# Designing an antibody Fv against a DUF4258 domain-containing protein

The target is a DUF4258 domain-containing protein from the Terrabacteria group.

Target sequence: MTREEVEMVLMNPQQVMVEDDVLVAQSKRGEGLLRVIFVEIGNTKRILTLYWTNQVNRYWQEETNER

Starting Fv, with each chain numbered sequentially: VH: QVQLVQSGAEVKKPGSSVKVSCKASGGTSNEYIISWVRQAPGQGLEWMGWIFLPVGTTNYAQKFQGRVIITADESSNTAYMELNSLKSEDTAVYYCAKLDLGSSSSGRSSSSKYYGIWGQGTMVTVSS VL: DIVLTQTPLSLPVSLGDQASISCRSSQSLLNSRGNNLLHWYLQKPGQSPKLLIYKASNRDSGVPDRFSGSGSGTDFTLKISRVEAEDLGVYFCSQTYDGPKLTFGAGTKLELK

Structure prediction before any mutation:
Amino acid sequence: MTREEVEMVLMNPQQVMVEDDVLVAQSKRGEGLLRVIFVEIGNTKRILTLYWTNQVNRYWQEETNER
Amino acid sequence: QVQLVQSGAEVKKPGSSVKVSCKASGGTSNEYIISWVRQAPGQGLEWMGWIFLPVGTTNYAQKFQGRVIITADESSNTAYMELNSLKSEDTAVYYCAKLDLGSSSSGRSSSSKYYGIWGQGTMVTVSS
Amino acid sequence: DIVLTQTPLSLPVSLGDQASISCRSSQSLLNSRGNNLLHWYLQKPGQSPKLLIYKASNRDSGVPDRFSGSGSGTDFTLKISRVEAEDLGVYFCSQTYDGPKLTFGAGTKLELK
Repeated sequence: MTREEVEMVLMNPQQVMVEDDVLVAQSKRGEGLLRVIFVEIGNTKRILTLYWTNQVNRYWQEETNER
Repeated sequence: QVQLVQSGAEVKKPGSSVKVSCKASGGTSNEYIISWVRQAPGQGLEWMGWIFLPVGTTNYAQKFQGRVIITADESSNTAYMELNSLKSEDTAVYYCAKLDLGSSSSGRSSSSKYYGIWGQGTMVTVSS
Repeated sequence: DIVLTQTPLSLPVSLGDQASISCRSSQSLLNSRGNNLLHWYLQKPGQSPKLLIYKASNRDSGVPDRFSGSGSGTDFTLKISRVEAEDLGVYFCSQTYDGPKLTFGAGTKLELK
């Protein structure tokens, strides 16, 4: 993964999962997701780890529509 | 329900190593962090390090840097803590605790917020 | 490093008393989202720590409402409105402000007079 790709996901995520002290910024990439695990300290985002996964169904939240 | 099950008690000689396992059962997301915490007899709780299970990224307390190795086997949902060059001061109960990052799309939800799920503890005794 | 200081270290009580335990942090635990990342645990003899309160004031599932947490920034308090025998043990404050790193106060032993 390139530094620019990671920065794009972190700054312009398609989804941010879990509003806790450990956050996940994620975006679709190919057949899977690029996931960046981070914390917020002051106004700074500190990356803990990152990875790609093809397990979209496990992690992706579809928008919920009521009928 | 989610449980963390640790390996059994160990008696070790000074200078040797111990490897304690911590298996997550009850099946939730495999995206979680395991922290290892120890407690010497009559003492408080001391954080040793954490591991992020999907990738194996670790972070260690400075006190244990160079002596502790935390690993994971994602396929079995098991984390391991190995402590090398054991001393009598390493006699303690070793706990694992789970921080679930949570994903609503992965099935069963977990209530493990802020390390709410702990293993039963593993007593490690270091004596001659 | 963030240091948590608990007072008192030993708290003798009679059953039915109110108990109050203090935790002071060396730096603010209030994050940019407005959460105080300070948590409380009870450890009974021979058992693993059990989460009671997370984010300063939120009771974990199944924790009786006689337990309450308060405070913000650097000063935090755990109160037990009416101590029961099952509440005896050691109480720890803990923080996760600087990531999934878990640090603890020294503990407060709640014990019968």

All structures and binding outcomes here are computational predictions, and none has been measured.

## Step 1

What does heavy E31W + light R33K do to the starting design, the first parent? Both positions lie in CDR1 loops, with no assignable contacts because the parent has no reliable pose.

The variant is predicted to bind worse. Its placement is also uncertain, so contacts offer no explanation.

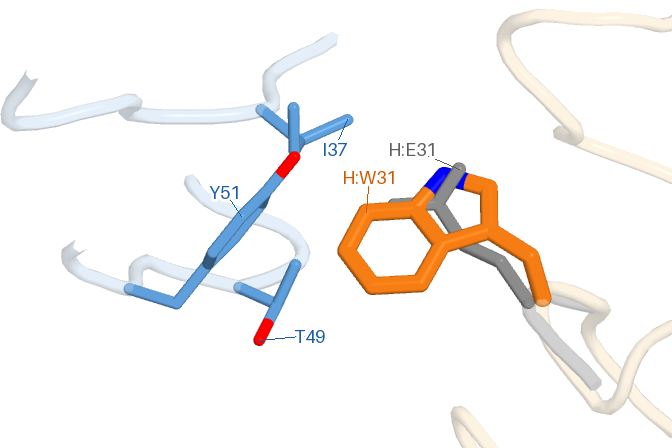
Heavy E31W near target I37, T49 and Y51, with the old binder laid onto the new pose (old side chain gray, new orange, target blue). These views use one predicted model apiece and draw its polar contacts as dashes; the discussion ignores those that don't recur across predictions.

## Step 2

How does heavy E31T + heavy L101R + light P100L fare? These replacements span CDR-H1, H3 and L3, where the old residues have no known partners.

The trio is expected to hurt. No dependable pose emerges, and no single replacement can be blamed.

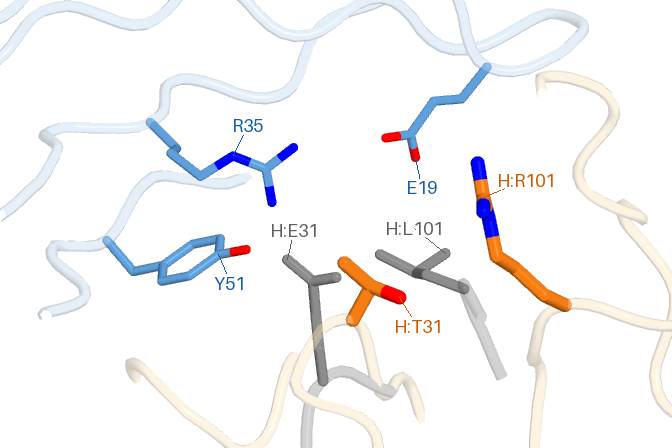
Heavy L101R + E31T near target E19, R35 and Y51, with the old binder laid onto the new pose.

## Step 3

What follows from heavy S106D + light Y97N, which adds an acid to CDR-H3 and takes an aromatic ring from CDR-L3? The old contacts are again unknown.

Predicted binding is about the same. The pose remains unresolved, and the parent stays.

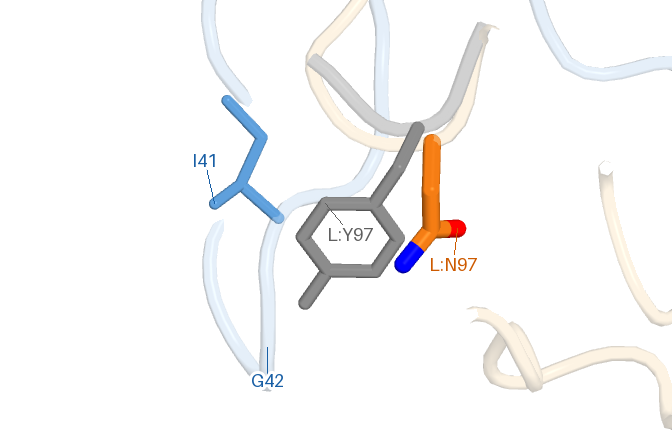
Light Y97N near target I41 and G42.

## Step 4

What about heavy E31I + heavy T57G + light L37I? This removes a CDR-H1 charge and a CDR-H2 hydroxyl and reshapes a CDR-L1 side chain, none with established partners.

It comes out behind in the prediction, with no trustworthy pose to show why.

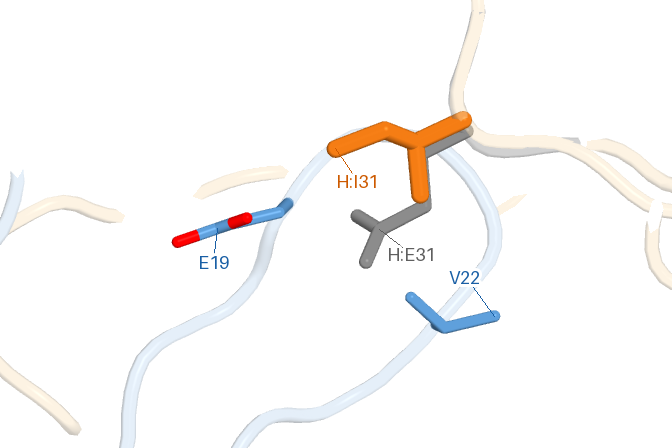
Heavy E31I near target E19 and V22, with the old binder laid onto the new pose.

## Step 5

What happens with heavy V55P alone? The valine sits in CDR-H2, directly after heavy P54, and its contacts are undetermined.

The variant is predicted to bind far better and becomes the parent. A confident pose appears, with heavy P55 resting against target strand residues T49 and Y51. Proline restricts the backbone, so it probably holds the loop in a shape that fits this strand.

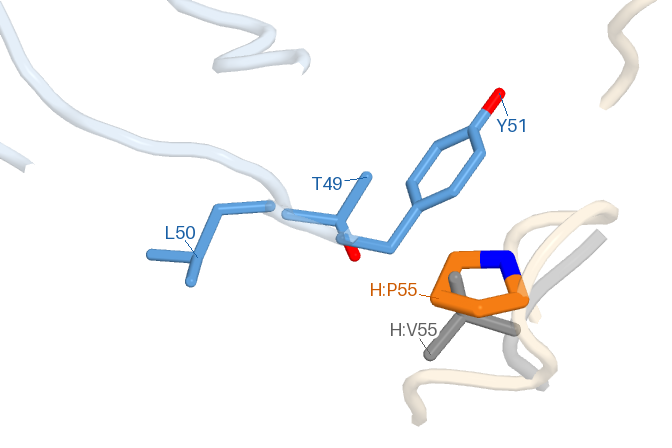
Heavy V55P near target T49, L50 and Y51.

## Step 6

How does heavy S103K + light N31S compare? Heavy S103 in CDR-H3 grazes target E19, while light N31 in CDR-L1 hydrogen-bonds to target D21.

The pair is expected to help and is carried forward. Light S31 keeps the hydrogen bond, heavy K103 finds no lasting partner, and heavy K113 loses its salt bridge to target D20. These contacts do not explain the gain, though added positive charge may suit this acidic patch.

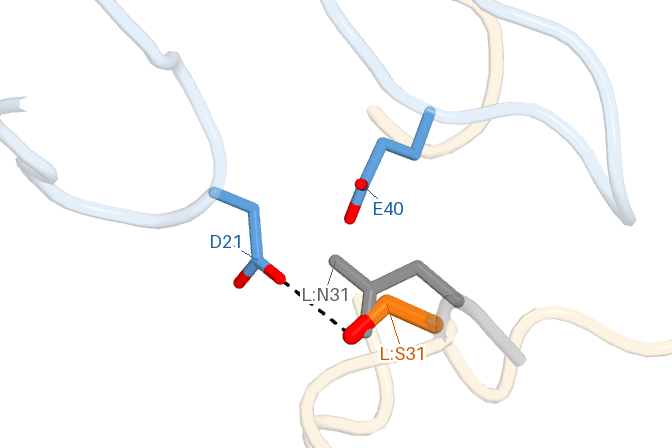
Light N31S near target D21 and E40.

## Step 7

What is the effect of heavy P54Y + heavy P55S + light Y97S? Both CDR-H2 prolines lie against target Y51, heavy P55 also meets target T49, and light Y97 packs against target I41.

This is expected to be a much weaker binder. The model can no longer place it reliably. Removing both prolines may loosen the loop, but the lost light-chain ring could matter too.

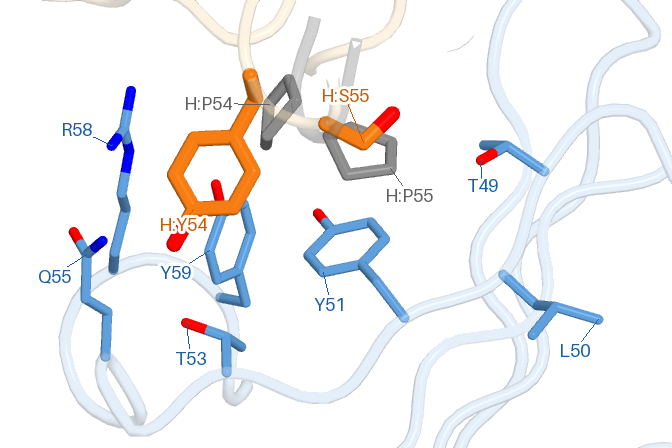
Heavy P54Y + P55S near target T49, L50, Y51, T53, Q55, R58 and Y59, with the variant laid onto the parent's pose.

## Step 8

Where does heavy T57V + light S31E + light L37T lead? Heavy T57 packs against and hydrogen-bonds to target T49. Light S31 hydrogen-bonds to target D21, which light L37 also touches.

The variant falls far behind in the prediction, and its pose becomes uncertain. Valine lacks threonine's hydroxyl, and glutamate would bring negative charge beside target D21. Either could contribute, as could losing the leucine.

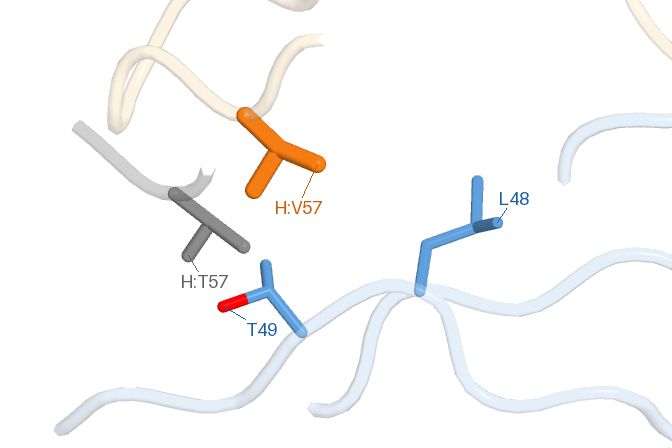
Heavy T57V near target L48 and T49.

## Step 9

What does heavy E31D + light N35I change? Heavy E31 forms a salt bridge with target R35, hydrogen-bonds to target Y51 and leans on target Y59. Light N35 in CDR-L1 packs against and hydrogen-bonds to target D21.

The pair is predicted to bind worse. Heavy D31 keeps its predecessor's contacts and adds a hydrogen bond to target Y59, but light I35 has no stable partner, and light S31 also releases target D21. Some CDR-H2 packing disappears too. Isoleucine is the likelier culprit, since it cannot donate a side-chain hydrogen bond to the acid.

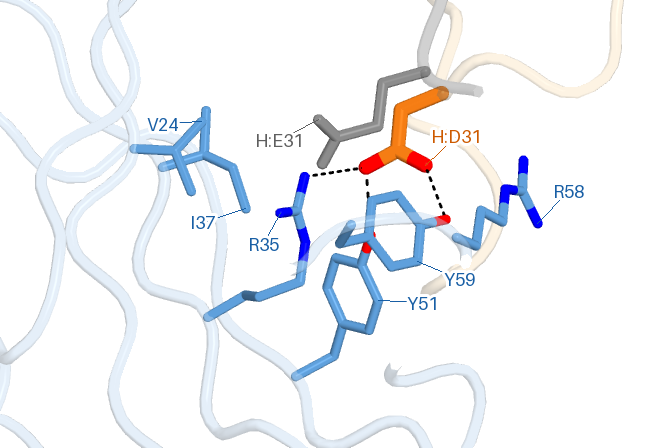
Heavy E31D near target V24, R35, I37, Y51, R58 and Y59.

## Step 10

How does heavy P55F fare, putting an aromatic ring where proline meets target T49 and Y51?

It is expected to hurt greatly. The confident pose vanishes with this one replacement. Designs with valine, serine or phenylalanine here all lack one, suggesting that proline's compact, constrained shape matters more than hydrophobic bulk.

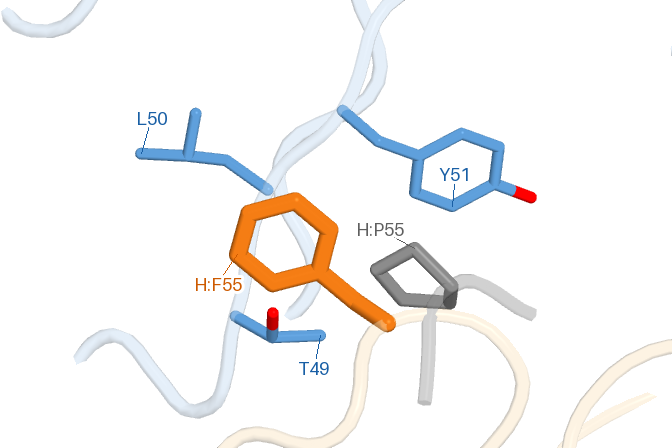
Heavy P55F near target T49, L50 and Y51.

## Step 11

What comes of heavy T57F + light D98G? The threonine packs against and hydrogen-bonds to target T49, while the CDR-L3 aspartate only brushes target I41 and R46.

The variant is predicted to bind far worse. It has no credible pose. As in step 8, the hydroxyl at heavy 57 is gone, which hints that it matters, although neither step isolates it.

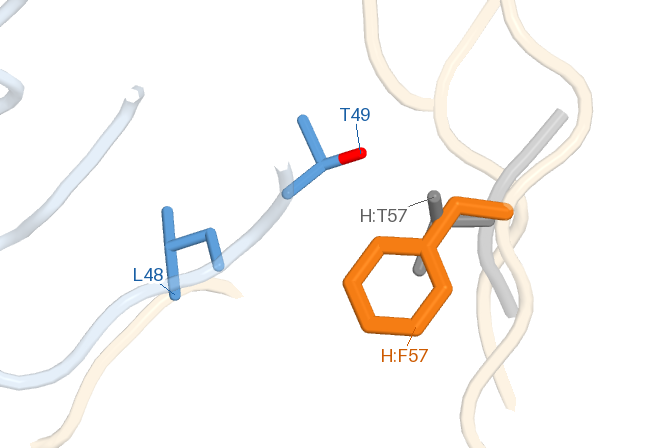
Heavy T57F near target L48 and T49, with the variant laid onto the parent's pose.

## Step 12

What about heavy E31D + heavy L99K + light P100L? Heavy E31 engages target R35, Y51 and Y59, heavy L99 in CDR-H3 has no steady partner, and light P100 touches target L48.

The combination comes out ahead in the prediction and becomes the parent. Heavy D31 again adds a hydrogen bond to target Y59, heavy K99 stays unengaged, and light L100 reaches both target V22 and L48. Light D98 gains a salt bridge to target R46, while heavy N30 loses a hydrogen bond to target R58.

Broader hydrophobic packing is a plausible contributor, though no replacement is isolated. Light P100L also appears in step 2, but with different companions and before any pose is established.

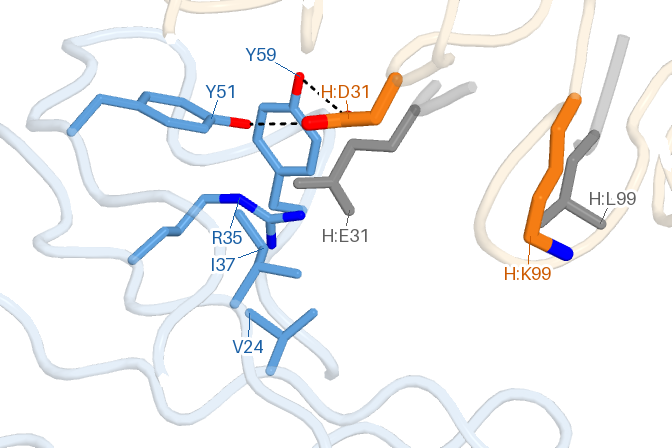
Heavy E31D + L99K near target V24, R35, I37, Y51 and Y59.

## Step 13

What does heavy P54L + light L100F do? The proline rests on target Y51, and the leucine on target V22 and L48.

This variant is expected to be a stronger binder and takes over as parent. Heavy L54 still meets target Y51, while light F100 spreads across target D21, V22, V39 and L48. The larger ring probably covers this mostly hydrophobic surface more fully, though the two replacements cannot be separated.

Elsewhere, heavy D31 switches its salt bridge from target R35 to R58. Heavy N30 trades packing for a hydrogen bond to target R58, and heavy K113 regains target D20.

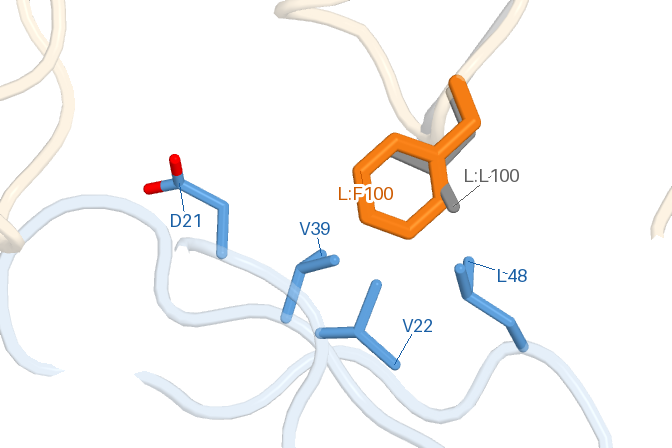
Light L100F near target D21, V22, V39 and L48.

## Step 14

What is the effect of heavy Y114L, at a CDR-H3 tyrosine that hydrogen-bonds to target D20?

The replacement is expected to hurt. Leucine makes no lasting contact, and two other links go: heavy K113 to target D20 and light S32 to target E40. Small gains at target E19 and D21 apparently do not compensate. The tyrosine may help organize the polar contacts around the acidic loop.

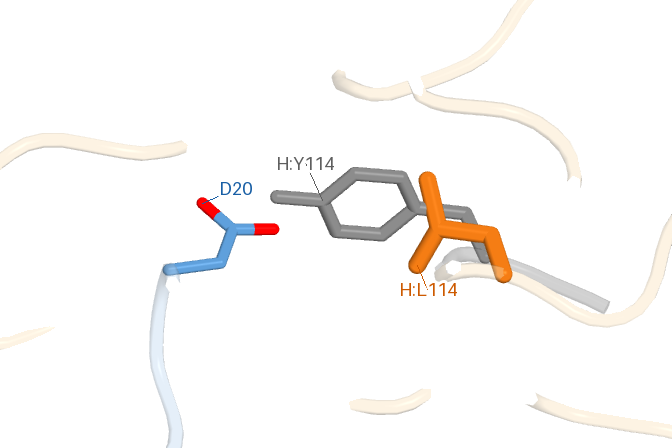
Heavy Y114L near target D20.

## Step 15

How does heavy N30V compare, given that this CDR-H1 asparagine hydrogen-bonds to target R58?

It comes out roughly level in the prediction, so the parent keeps asparagine. Valine only skims target R58. The hydrogen bond seems dispensable, perhaps because heavy S29 and D31 also engage that arginine in the parent.

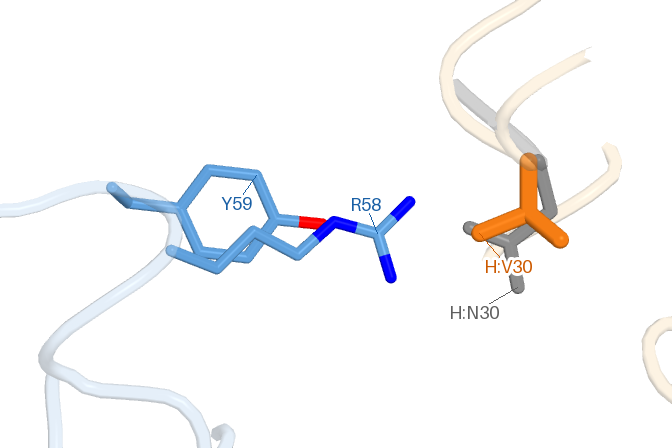
Heavy N30V near target R58 and Y59.

## Step 16

What happens with heavy Y114K + light K55N? Both old residues contact target D20, the tyrosine by a hydrogen bond and the CDR-L2 lysine by a salt bridge.

The pair is predicted to bind worse. Heavy K114 bridges to target D20 and D21, but light N55 scarcely reaches target D21. Heavy K113 loses its bridge to target D20, and light R33 loses its hold on both acidic residues. The new salt bridges seem to displace existing contacts. As in step 14, removing the tyrosine may disturb the network, though the lost lysine could share the blame.

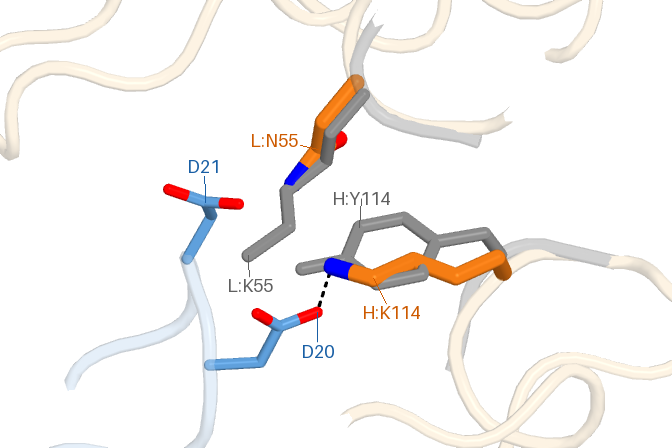
Heavy Y114K + light K55N near target D20 and D21.

## Step 17

Where does heavy F52D + L101M + G102S lead? Heavy F52 in CDR-H2 covers target I37, L48 and T49. In CDR-H3, L101 packs against target V22 and G102 grazes target E19.

The variant is expected to be a far weaker binder. Heavy D52 contacts only target T49, adding a hydrogen bond there, while heavy M101 and S102 make only glancing contacts. Heavy D31 loses its salt bridge, and heavy P55 slips off target T49. Putting an acid on a hydrophobic patch is a likely cost, alongside the weakened CDR-H3 packing.

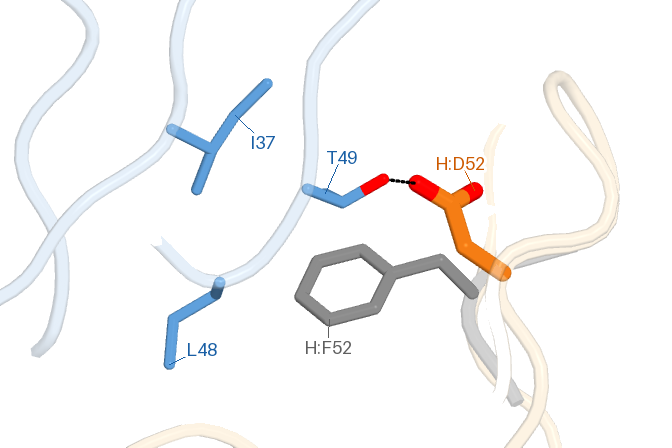
Heavy F52D near target I37, L48 and T49.

## Step 18

What does heavy F52L + K113Y do? The phenylalanine covers target I37, L48 and T49, while the CDR-H3 lysine lies against target E19 and forms salt bridges with target E19 and D20.

The pair comes out far behind in the prediction. Heavy L52 retains only target T49, and heavy Y113 finds no steady partner. Both aspartate and leucine at heavy 52 lose target I37 and L48, suggesting that the ring's reach matters. The missing salt bridges may contribute as well.

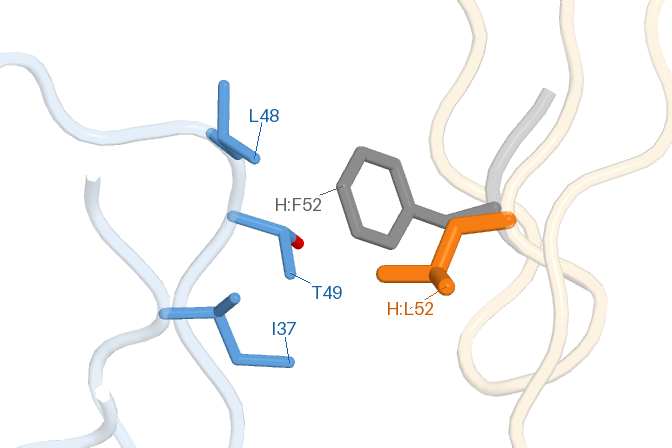
Heavy F52L near target I37, L48 and T49.

## The best design and what this target wants

The design from step 13 is the best overall and is predicted to bind far better than the start. It carries heavy E31D + P54L + V55P + L99K + S103K and light N31S + P100F.

Final sequence: VH: QVQLVQSGAEVKKPGSSVKVSCKASGGTSNDYIISWVRQAPGQGLEWMGWIFLLPGTTNYAQKFQGRVIITADESSNTAYMELNSLKSEDTAVYYCAKKDLGKSSSGRSSSSKYYGIWGQGTMVTVSS VL: DIVLTQTPLSLPVSLGDQASISCRSSQSLLSSRGNNLLHWYLQKPGQSPKLLIYKASNRDSGVPDRFSGSGSGTDFTLKISRVEAEDLGVYFCSQTYDGFKLTFGAGTKLELK

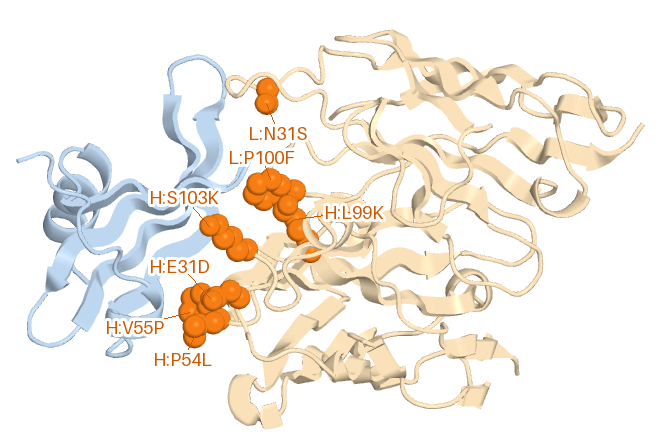
The whole final complex, with the target pale blue, the binder pale orange and side chains that differ from the start as orange spheres.

Most clearly, the predictions favor proline at heavy 55, against target T49 and Y51. Nearby, they favor a small hydroxyl-bearing residue at heavy 57. The hydrophobic strand surface appears to suit aromatic rings, with heavy F52 over target I37 and L48 and light F100 over target V22, V39 and L48.

Around target E19, D20 and D21, the predictions favor positive charges and hydrogen-bond donors: heavy K113 and Y114, and light S31, R33, N35 and K55. Basic target residues pair with acids, R58 with heavy D31 and R46 with light D98. Heavy 30 tolerates valine, and heavy 54 accommodates proline or leucine.

The predictions argue against replacing heavy P55 or Y114. With less certainty, because those replacements come in groups, they also argue against shrinking heavy F52, removing the hydroxyl of heavy T57, or putting acidic or nonpolar side chains in place of the donors facing the target's acidic loop.